A proline on a loop of cysteine dioxygenase type I from Streptomyces, our target, sat in the middle of the site we are going to look at.

Here is the target's sequence: MNSDSDLQIAGDLLEVQHLLRPAREHPATVAEFVGLARSIAGDRSRWAPLVQYDATTRWYHRLLSVPPTPGSARAGETPLGYDVWLLSWIPGQGSGLHDHGLSSGVLTVLDGELTERTDRGKRTLGPGAQRVFAPGYVHEVVNDSLEPAVSLHIYYPGLTDMPMHSAQCAPAEATV

And here is the starting design, a minibinder of 63 residues: GKTLNERVVDLIMLILETLKEEGKREEQKEFVIFYVEVMDKPFEEILEAVKEFFREKGYEVNI

Computed backbone of the complex, before any changes:
């Protein structure tokens, strides 16, 4: 049976679990962030002119940072903020094995192809594909193809810096 | 003018495109494996490593 979340063809059809199913245990905010990512993905003028590349690491650019708002959202908890990142990946570039700490995430491929690897195997993600991951989910994302790729990442709560596993690894003189 | 980073990106992309157009898919793969090993080095070391990679294969690279 084809899963409702398996449509990975161009961004016209983006599917995630709760777009085609009743609400689940996942917070309602997942649907909102999936929708936000699709909205941005579907309007190339919002991201495509911004894309740059970096020779040593993934290029990344924060499109949006929404801080937590006091008094909003959930009873008894600090309201969540979120960040939206645009990333590019020349062939061979990858994230390294990582998680996102306490943040949940939505990854959306905008151009090209990325491979997600875990201890259970790998999966290829083409344009329009989305992955939703919970806090602590461990994976590696890499451009195993021979063409550049571009992706959009939403983290909630937000990540104020792109994670260290970006591993520029080069001495400080190479980071600018 | 272009920064050194941008010039390295242009070079990497040109190499991959040239190999693609010549139908040299295995050479593209070998180049990507090599690039992964050097891409975290200072830019001038990347440039020298790319030159050496191709010299070993009998090419001349001007960059």

Every structure and binding effect that follows, however believable, was computed rather than measured.

That proline, the target's Pro91, lay against Leu16 and Val32 from the binder's first two helices. Nearby target loops offered Tyr53 through Thr57 and Leu146 through Pro148. In each round, a script edited the current lead, meaning the best design so far. Edited residues always belong to the binder, and the partners they touch belong to the target.

## Round 1

We began with Tyr35Phe/Ile46Arg. Tyr35, on helix 2, hydrogen-bonded to the Ala55 backbone and rested against Ile90, while Ile46, on helix 3, grazed Thr56. Following these edits, the binder was predicted to bind far less tightly, so the starting design stayed. No reliable pose emerged. Removing the tyrosine's hydroxyl may have hurt, though the new charge at 46 could also have contributed.

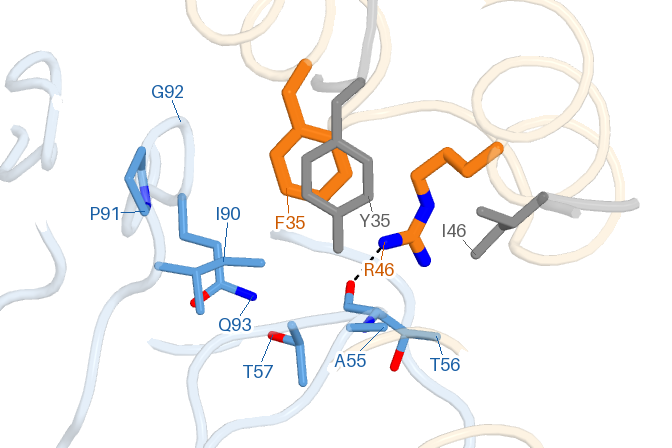
Tyr35Phe/Ile46Arg, with old side chains in gray, new ones in orange, and target residues including Ala55, Thr56 and Ile90 in blue. Dashes in these pictures mark polar contacts in a single prediction; the description keeps to bonds found in a majority of the models.

## Round 2

Next came Ile12Ala/Val36Asp. Ile12, on helix 1, brushed Ile90, and Val36, on helix 2, covered Gly92. After these edits, the binder likely bound much more loosely, and its computed placement was uncertain. Aspartate may have been costly to bury against a glycine, which offers no countercharge, and alanine may have hollowed the binder's core.

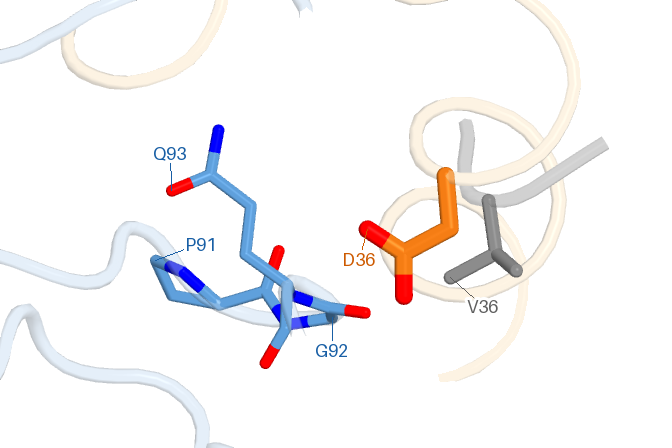
Val36Asp, overlaid on the earlier pose, near the target's Pro91, Gly92 and Gln93.

## Round 3

Lys20Trp/Phe43Trp replaced a helix 1 lysine that formed a salt bridge with Glu147 and a helix 3 phenylalanine that leaned on Thr56. With both introduced, predicted affinity fell sharply. There was no trustworthy structure to inspect, but tryptophan cannot form that bridge, and either large ring might have crowded the interface.

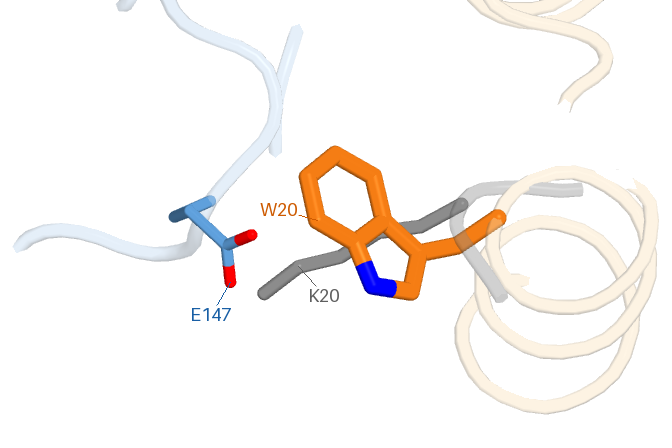
Lys20Trp, superimposed on the earlier pose, beside the target's Glu147.

## Round 4

In Met13Phe/Met39Gln, the first methionine, on helix 1, had nestled against Tyr53, Ile90 and Pro148, and the second, on helix 2, against Gln93. As a result of these edits, predicted affinity was gained, and this became the current lead.

Phe13 kept the same partners, and its rigid ring plausibly filled that hydrophobic patch better. Gln39 only skimmed the loops around Thr56 and Gln93. Elsewhere, the binder's Tyr35 added packing against Ala55 and a hydrogen bond to Gln93, while its Asn5 lost a hydrogen bond to Asp54. We cannot divide the credit between the edits.

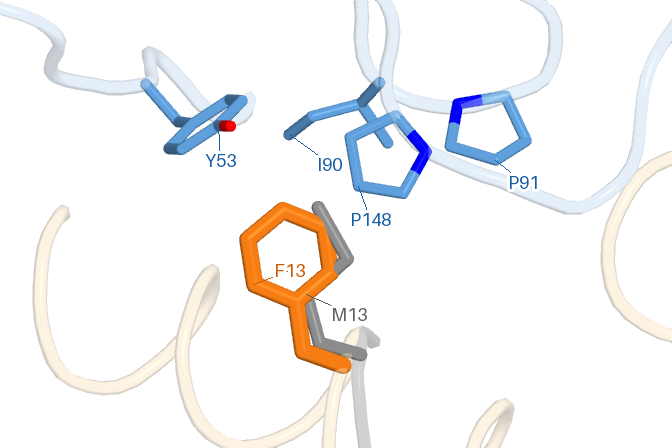
Met13Phe among the target's Tyr53, Ile90, Pro91 and Pro148.

## Round 5

Phe13Ile/Tyr35Trp changed the ring on that hydrophobic patch and the tyrosine linking Ala55, Ile90 and Gln93. As long as these edits were included, the binder was expected to underperform the current lead badly. Its pose was unresolved. Isoleucine may have underfilled the patch, and tryptophan probably could not reproduce the tyrosine's hydrogen bonds.

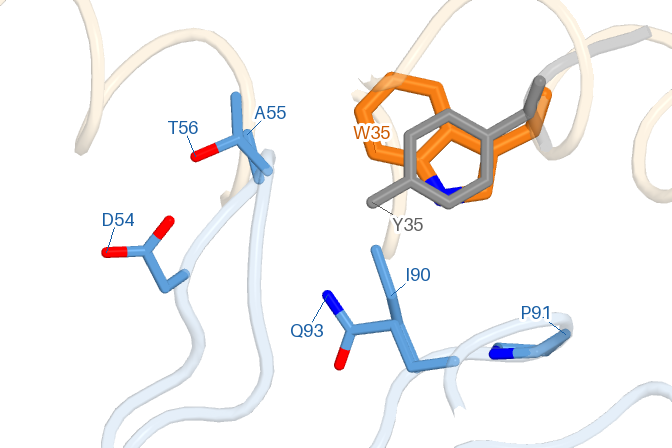
Tyr35Trp with the target's Ala55, Ile90 and Gln93.

## Round 6

Then came Phe43Lys/Ile63Phe. Phe43 lay against Ala55 and Thr56, while Ile63, at the binder's tail, had no lasting target contact. Following these edits, the binder was predicted to bind more tightly, and it became the current lead.

Lys43 still touched Thr56 and formed a salt bridge with Asp54, although the binder's Tyr35 stopped packing against Ala55. Lysine plausibly suited this spot by offering both a hydrocarbon stem and a positive tip. Phe63 found no steady partner, but an indirect contribution remained possible.

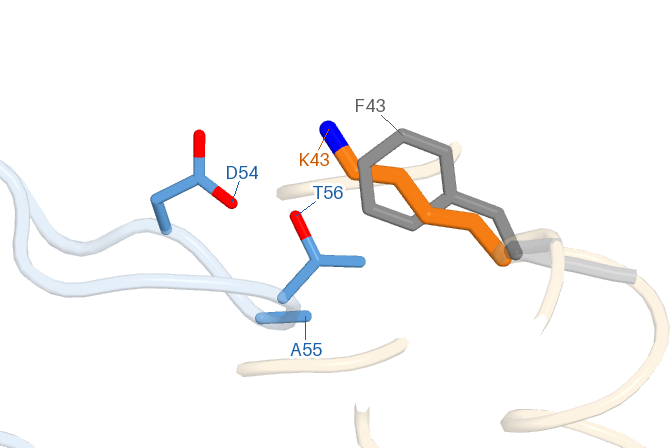
Phe43Lys beside the target's Asp54, Ala55 and Thr56.

## Round 7

Val36Pro/Ile46Val altered the valine over Gly92 and an isoleucine that lightly touched Ala55 and Thr56. After these edits, the modelled binder likely bound far more loosely, with no dependable pose. Proline lacks the backbone hydrogen that a helix uses for bonding, so I would suspect distortion of helix 2.

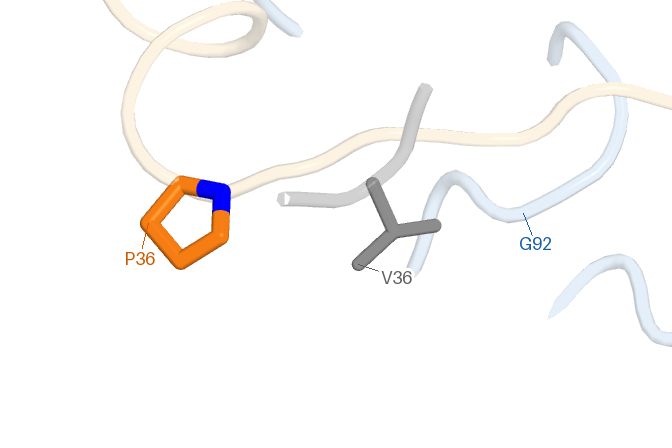
Val36Pro, placed on the earlier pose, opposite the target's Gly92.

## Round 8

Now consider Asn5Phe/Lys20Arg. Asn5, on helix 1, hydrogen-bonded to the backbone of Tyr53 and Ala55, and Lys20 paired with Glu147. With these edits introduced, computed affinity fell steeply, and the binder could not be placed with confidence. Arginine preserved the charge, whereas phenylalanine could not make asparagine's hydrogen bonds, so position 5 seemed the likelier cause.

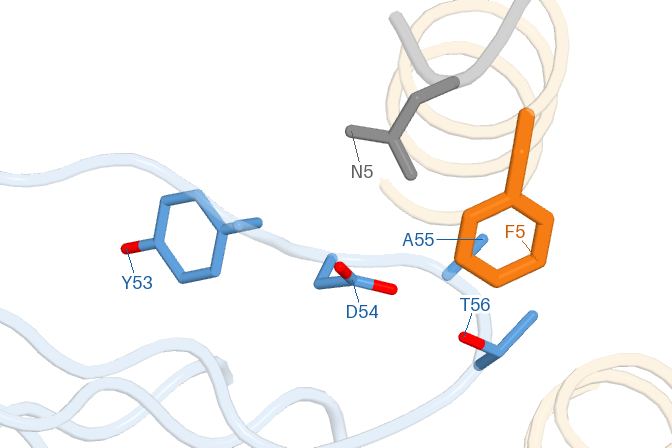
Asn5Phe, overlaid on the earlier pose, near the target's Tyr53, Asp54 and Ala55.

## Round 9

Phe13Trp/Val32Leu enlarged two side chains. Phe13 sat against Tyr53, Ile90 and Pro148, and Val32 against Pro91 and Leu146. As a result, much predicted affinity was lost, along with any clear pose. Both positions may already have been snug, leaving little room for more bulk.

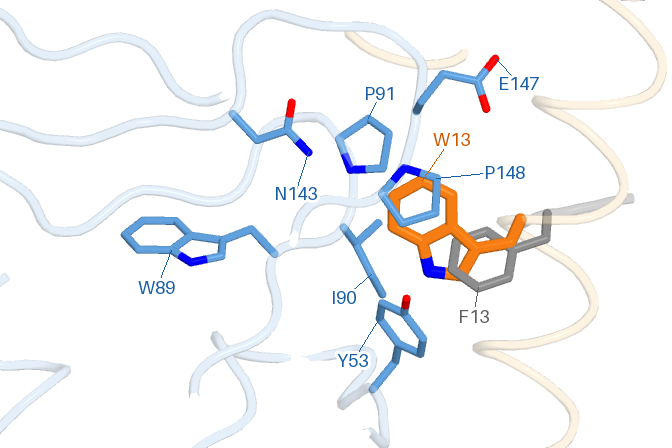
Phe13Trp, superimposed on the earlier pose, among the target's Tyr53, Ile90 and Pro148.

## Round 10

In Leu19Phe/Val36Ile, the old leucine, on helix 1, had no regular target partner, and the valine met Gly92. As long as this pair was included, the binder was expected to trail the current lead by a wide margin. No convincing complex explained why. Either larger side chain might have disturbed how the binder's helices fitted together.

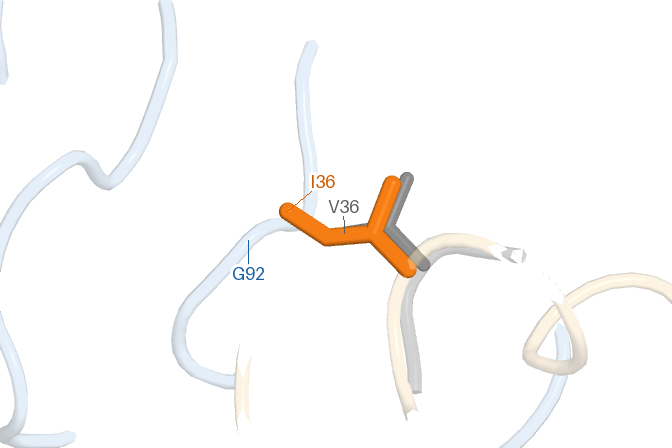
Val36Ile, placed on the earlier pose, beside the target's Gly92.

## Round 11

Arg25Lys/Val36Ile changed two helix 2 residues, an arginine that just reached Leu146 and the same valine over Gly92. Following these edits, the binder was predicted to hold the target more tightly, and it became the current lead.

Lys25 settled against Leu146, Ile36 stayed on Gly92, and the binder's Tyr35 regained its packing against Ala55. Closer fit may explain the gain, though neither edit was tested alone. Notice that isoleucine was acceptable here, which pointed to Leu19Phe as the previous round's likelier problem.

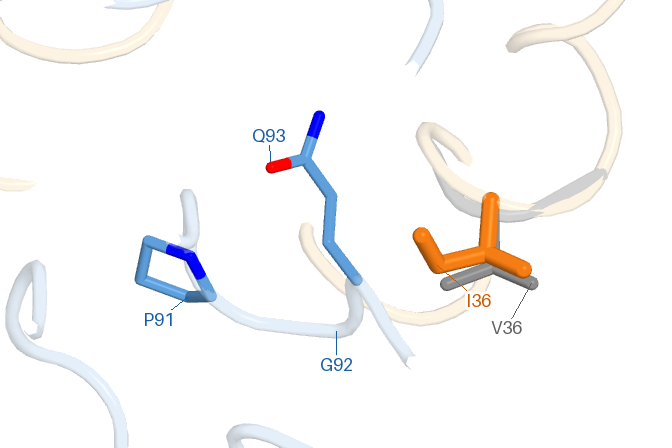
Val36Ile with the target's Pro91, Gly92 and Gln93.

## Round 12

Asn5His/Gln28Leu replaced the asparagine bonded to the Tyr53 and Ala55 backbone and a helix 2 glutamine resting on Leu146. After these edits, the binder likely bound much more loosely, according to a prediction that left its pose uncertain. Histidine can form hydrogen bonds, but perhaps not with the geometry of asparagine's amide. The leucine's share was unknown.

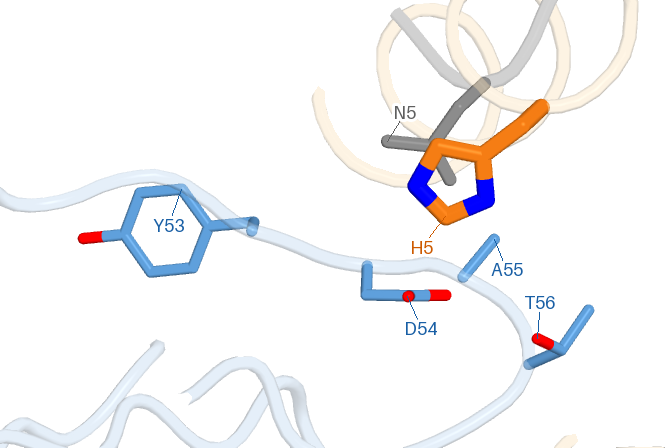
Asn5His near the target's Tyr53, Asp54 and Ala55.

## Round 13

Next was Leu16Ala/Lys41Leu. Leu16 pressed against Pro91, while Lys41, in a binder loop, grazed Thr56. With these introduced, modelled affinity dropped a long way, and no reliable arrangement remained. Alanine was probably too short to cover the proline, although a greasy residue in the loop might also have been unfavorable.

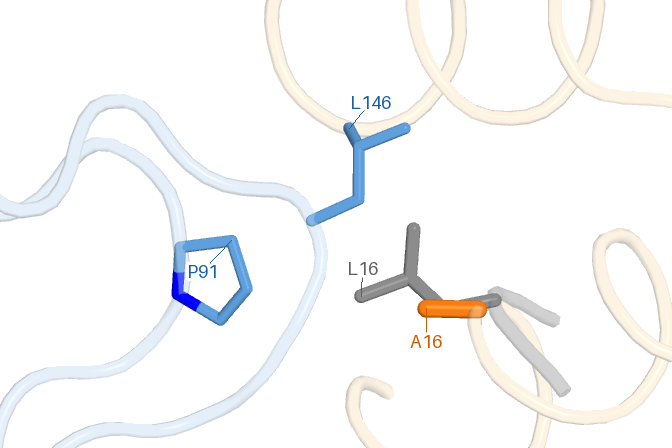
Leu16Ala, overlaid on the earlier pose, near the target's Pro91 and Leu146.

## Round 14

Val8Tyr/Val9Phe changed neighboring valines on helix 1. Both touched Ala55, and Val9 also touched Tyr53. As a result of these edits, a great deal of predicted affinity was lost. The new contacts could not be established, but aromatic rings in such close quarters may have pushed the helix off the target loop.

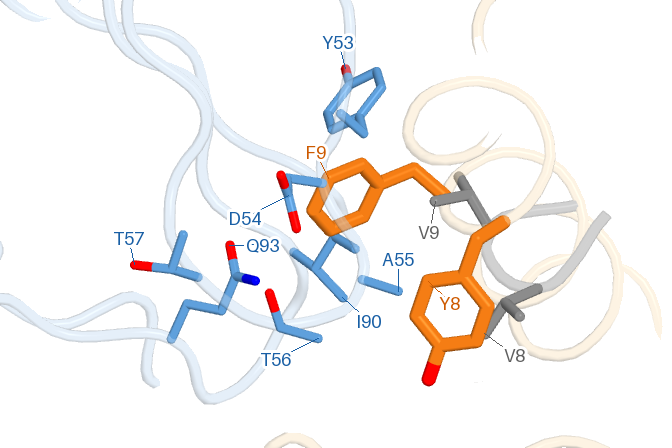
Val8Tyr/Val9Phe, superimposed on the earlier pose, around the target's Tyr53, Ala55 and Ile90.

## Round 15

In Val32Leu/Lys43Arg, the valine had rested on Pro91, and the lysine had engaged Asp54 and Thr56. As long as these edits were included, the binder was expected to fall far short of the current lead. There was no credible pose. Leucine at 32 had now appeared in two poor variants, suggesting a tight space beside Pro91, though arginine could not be cleared.

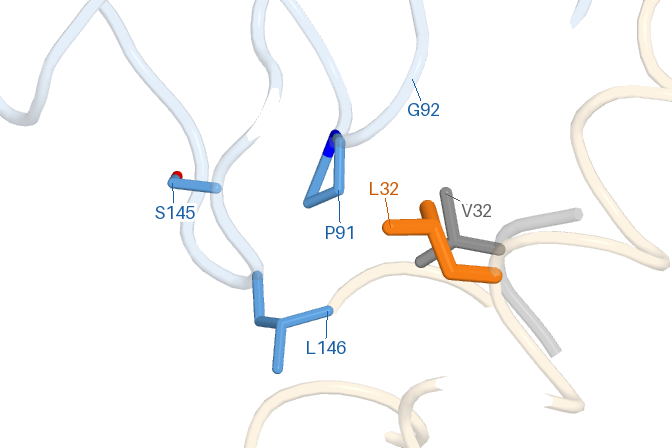
Val32Leu, placed on the earlier pose, near the target's Pro91 and Leu146.

## Round 16

Tyr35Gln/Lys41Asn exchanged the tyrosine contacting Ala55, Ile90 and Gln93, and the loop lysine at the edge of Thr56. Following these edits, the binder was predicted to bind far less tightly, without a well-defined pose. Glutamine offered hydrogen bonding, but presumably lacked the reach and packing surface of the ring.

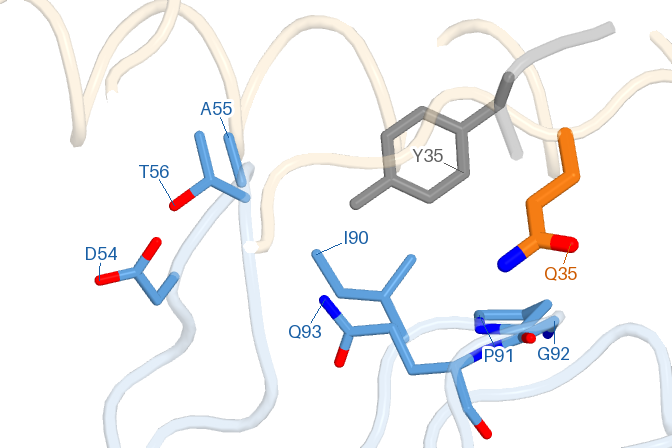
Tyr35Gln, overlaid on the earlier pose, with the target's Ala55, Ile90 and Gln93.

## Round 17

Lys25Arg/Lys43Asp changed the lysine on Leu146 and the lysine paired with Asp54. After these edits, the modelled binder likely bound far more loosely.

Here we could inspect the contacts. Arg25 still lay against Leu146, but Asp43 had no salt bridge and only brushed Ala55 and Thr56. The binder's Asn5 traded its hydrogen bond to Tyr53 for one to Asp54, and its Tyr35 lost packing against Ala55. Since earlier leads had carried Arg25, the likelier cause was placing a negative charge next to the target's Asp54.

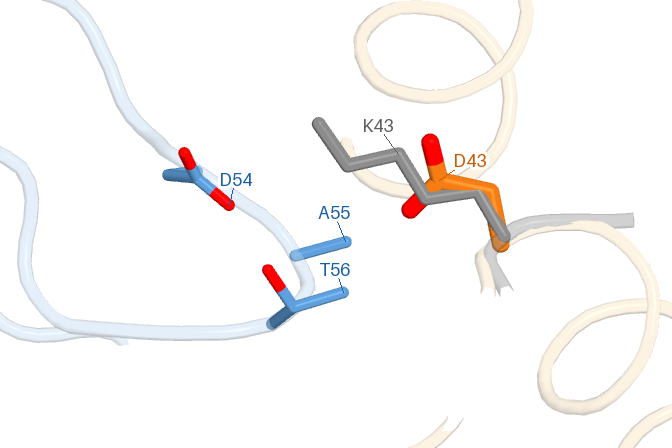
Lys43Asp beside the target's Asp54, Ala55 and Thr56.

## Round 18

Gln28Trp/Tyr35Ile replaced the glutamine against Leu146 and the tyrosine spanning Ala55, Ile90 and Gln93. With these introduced, predicted affinity fell heavily, and the binder's position was unclear. Isoleucine could not supply the tyrosine's hydrogen bonds, which may have mattered, as may the added bulk at 28.

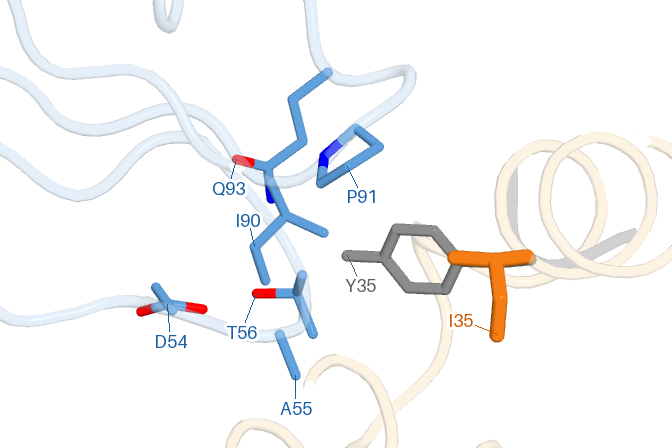
Tyr35Ile, superimposed on the earlier pose, near the target's Ala55, Ile90 and Gln93.

## What the predictions favored

The best design came from round 11 and was predicted to bind far better than the start, with a confidently modelled interface. It carried Met13Phe/Arg25Lys/Val36Ile/Met39Gln/Phe43Lys/Ile63Phe.

Here is its sequence: GKTLNERVVDLIFLILETLKEEGKKEEQKEFVIFYIEVQDKPKEEILEAVKEFFREKGYEVNF

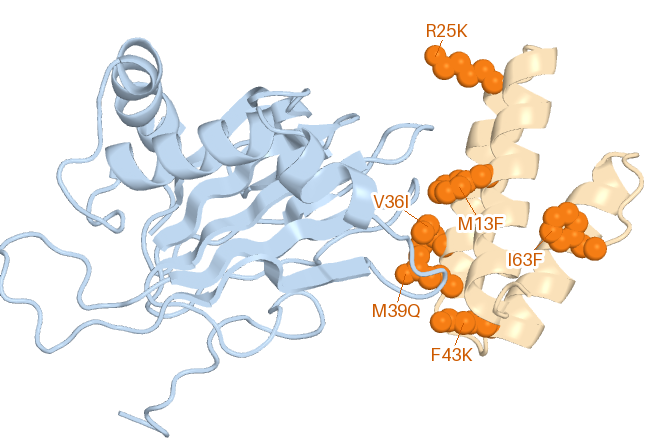
The whole final complex, with the target in pale blue, the binder in pale orange, and side chains that differ from the start as orange spheres.

So what did this target want? Edits always came in pairs, so our reading of each position is an inference. The predictions favored a closely fitted hydrophobic center on the binder: phenylalanine at 13 against Tyr53, Ile90 and Pro148, leucine at 16 and valine at 32 around Pro91, isoleucine or valine at 36 over Gly92, and compact valines at 8 and 9 beside Ala55.

Around that center, they favored asparagine at 5 and tyrosine at 35 for hydrogen bonds to the target's backbone, lysines at 20 and 43 facing Glu147 and Asp54, and long side chains at 25, 28 and 29 resting on Leu146. They argued against replacing the binder's Tyr35, adding bulk at 8, 9 or 32, shortening 16, putting proline or aspartate at 36, and facing the target's Asp54 with another acid.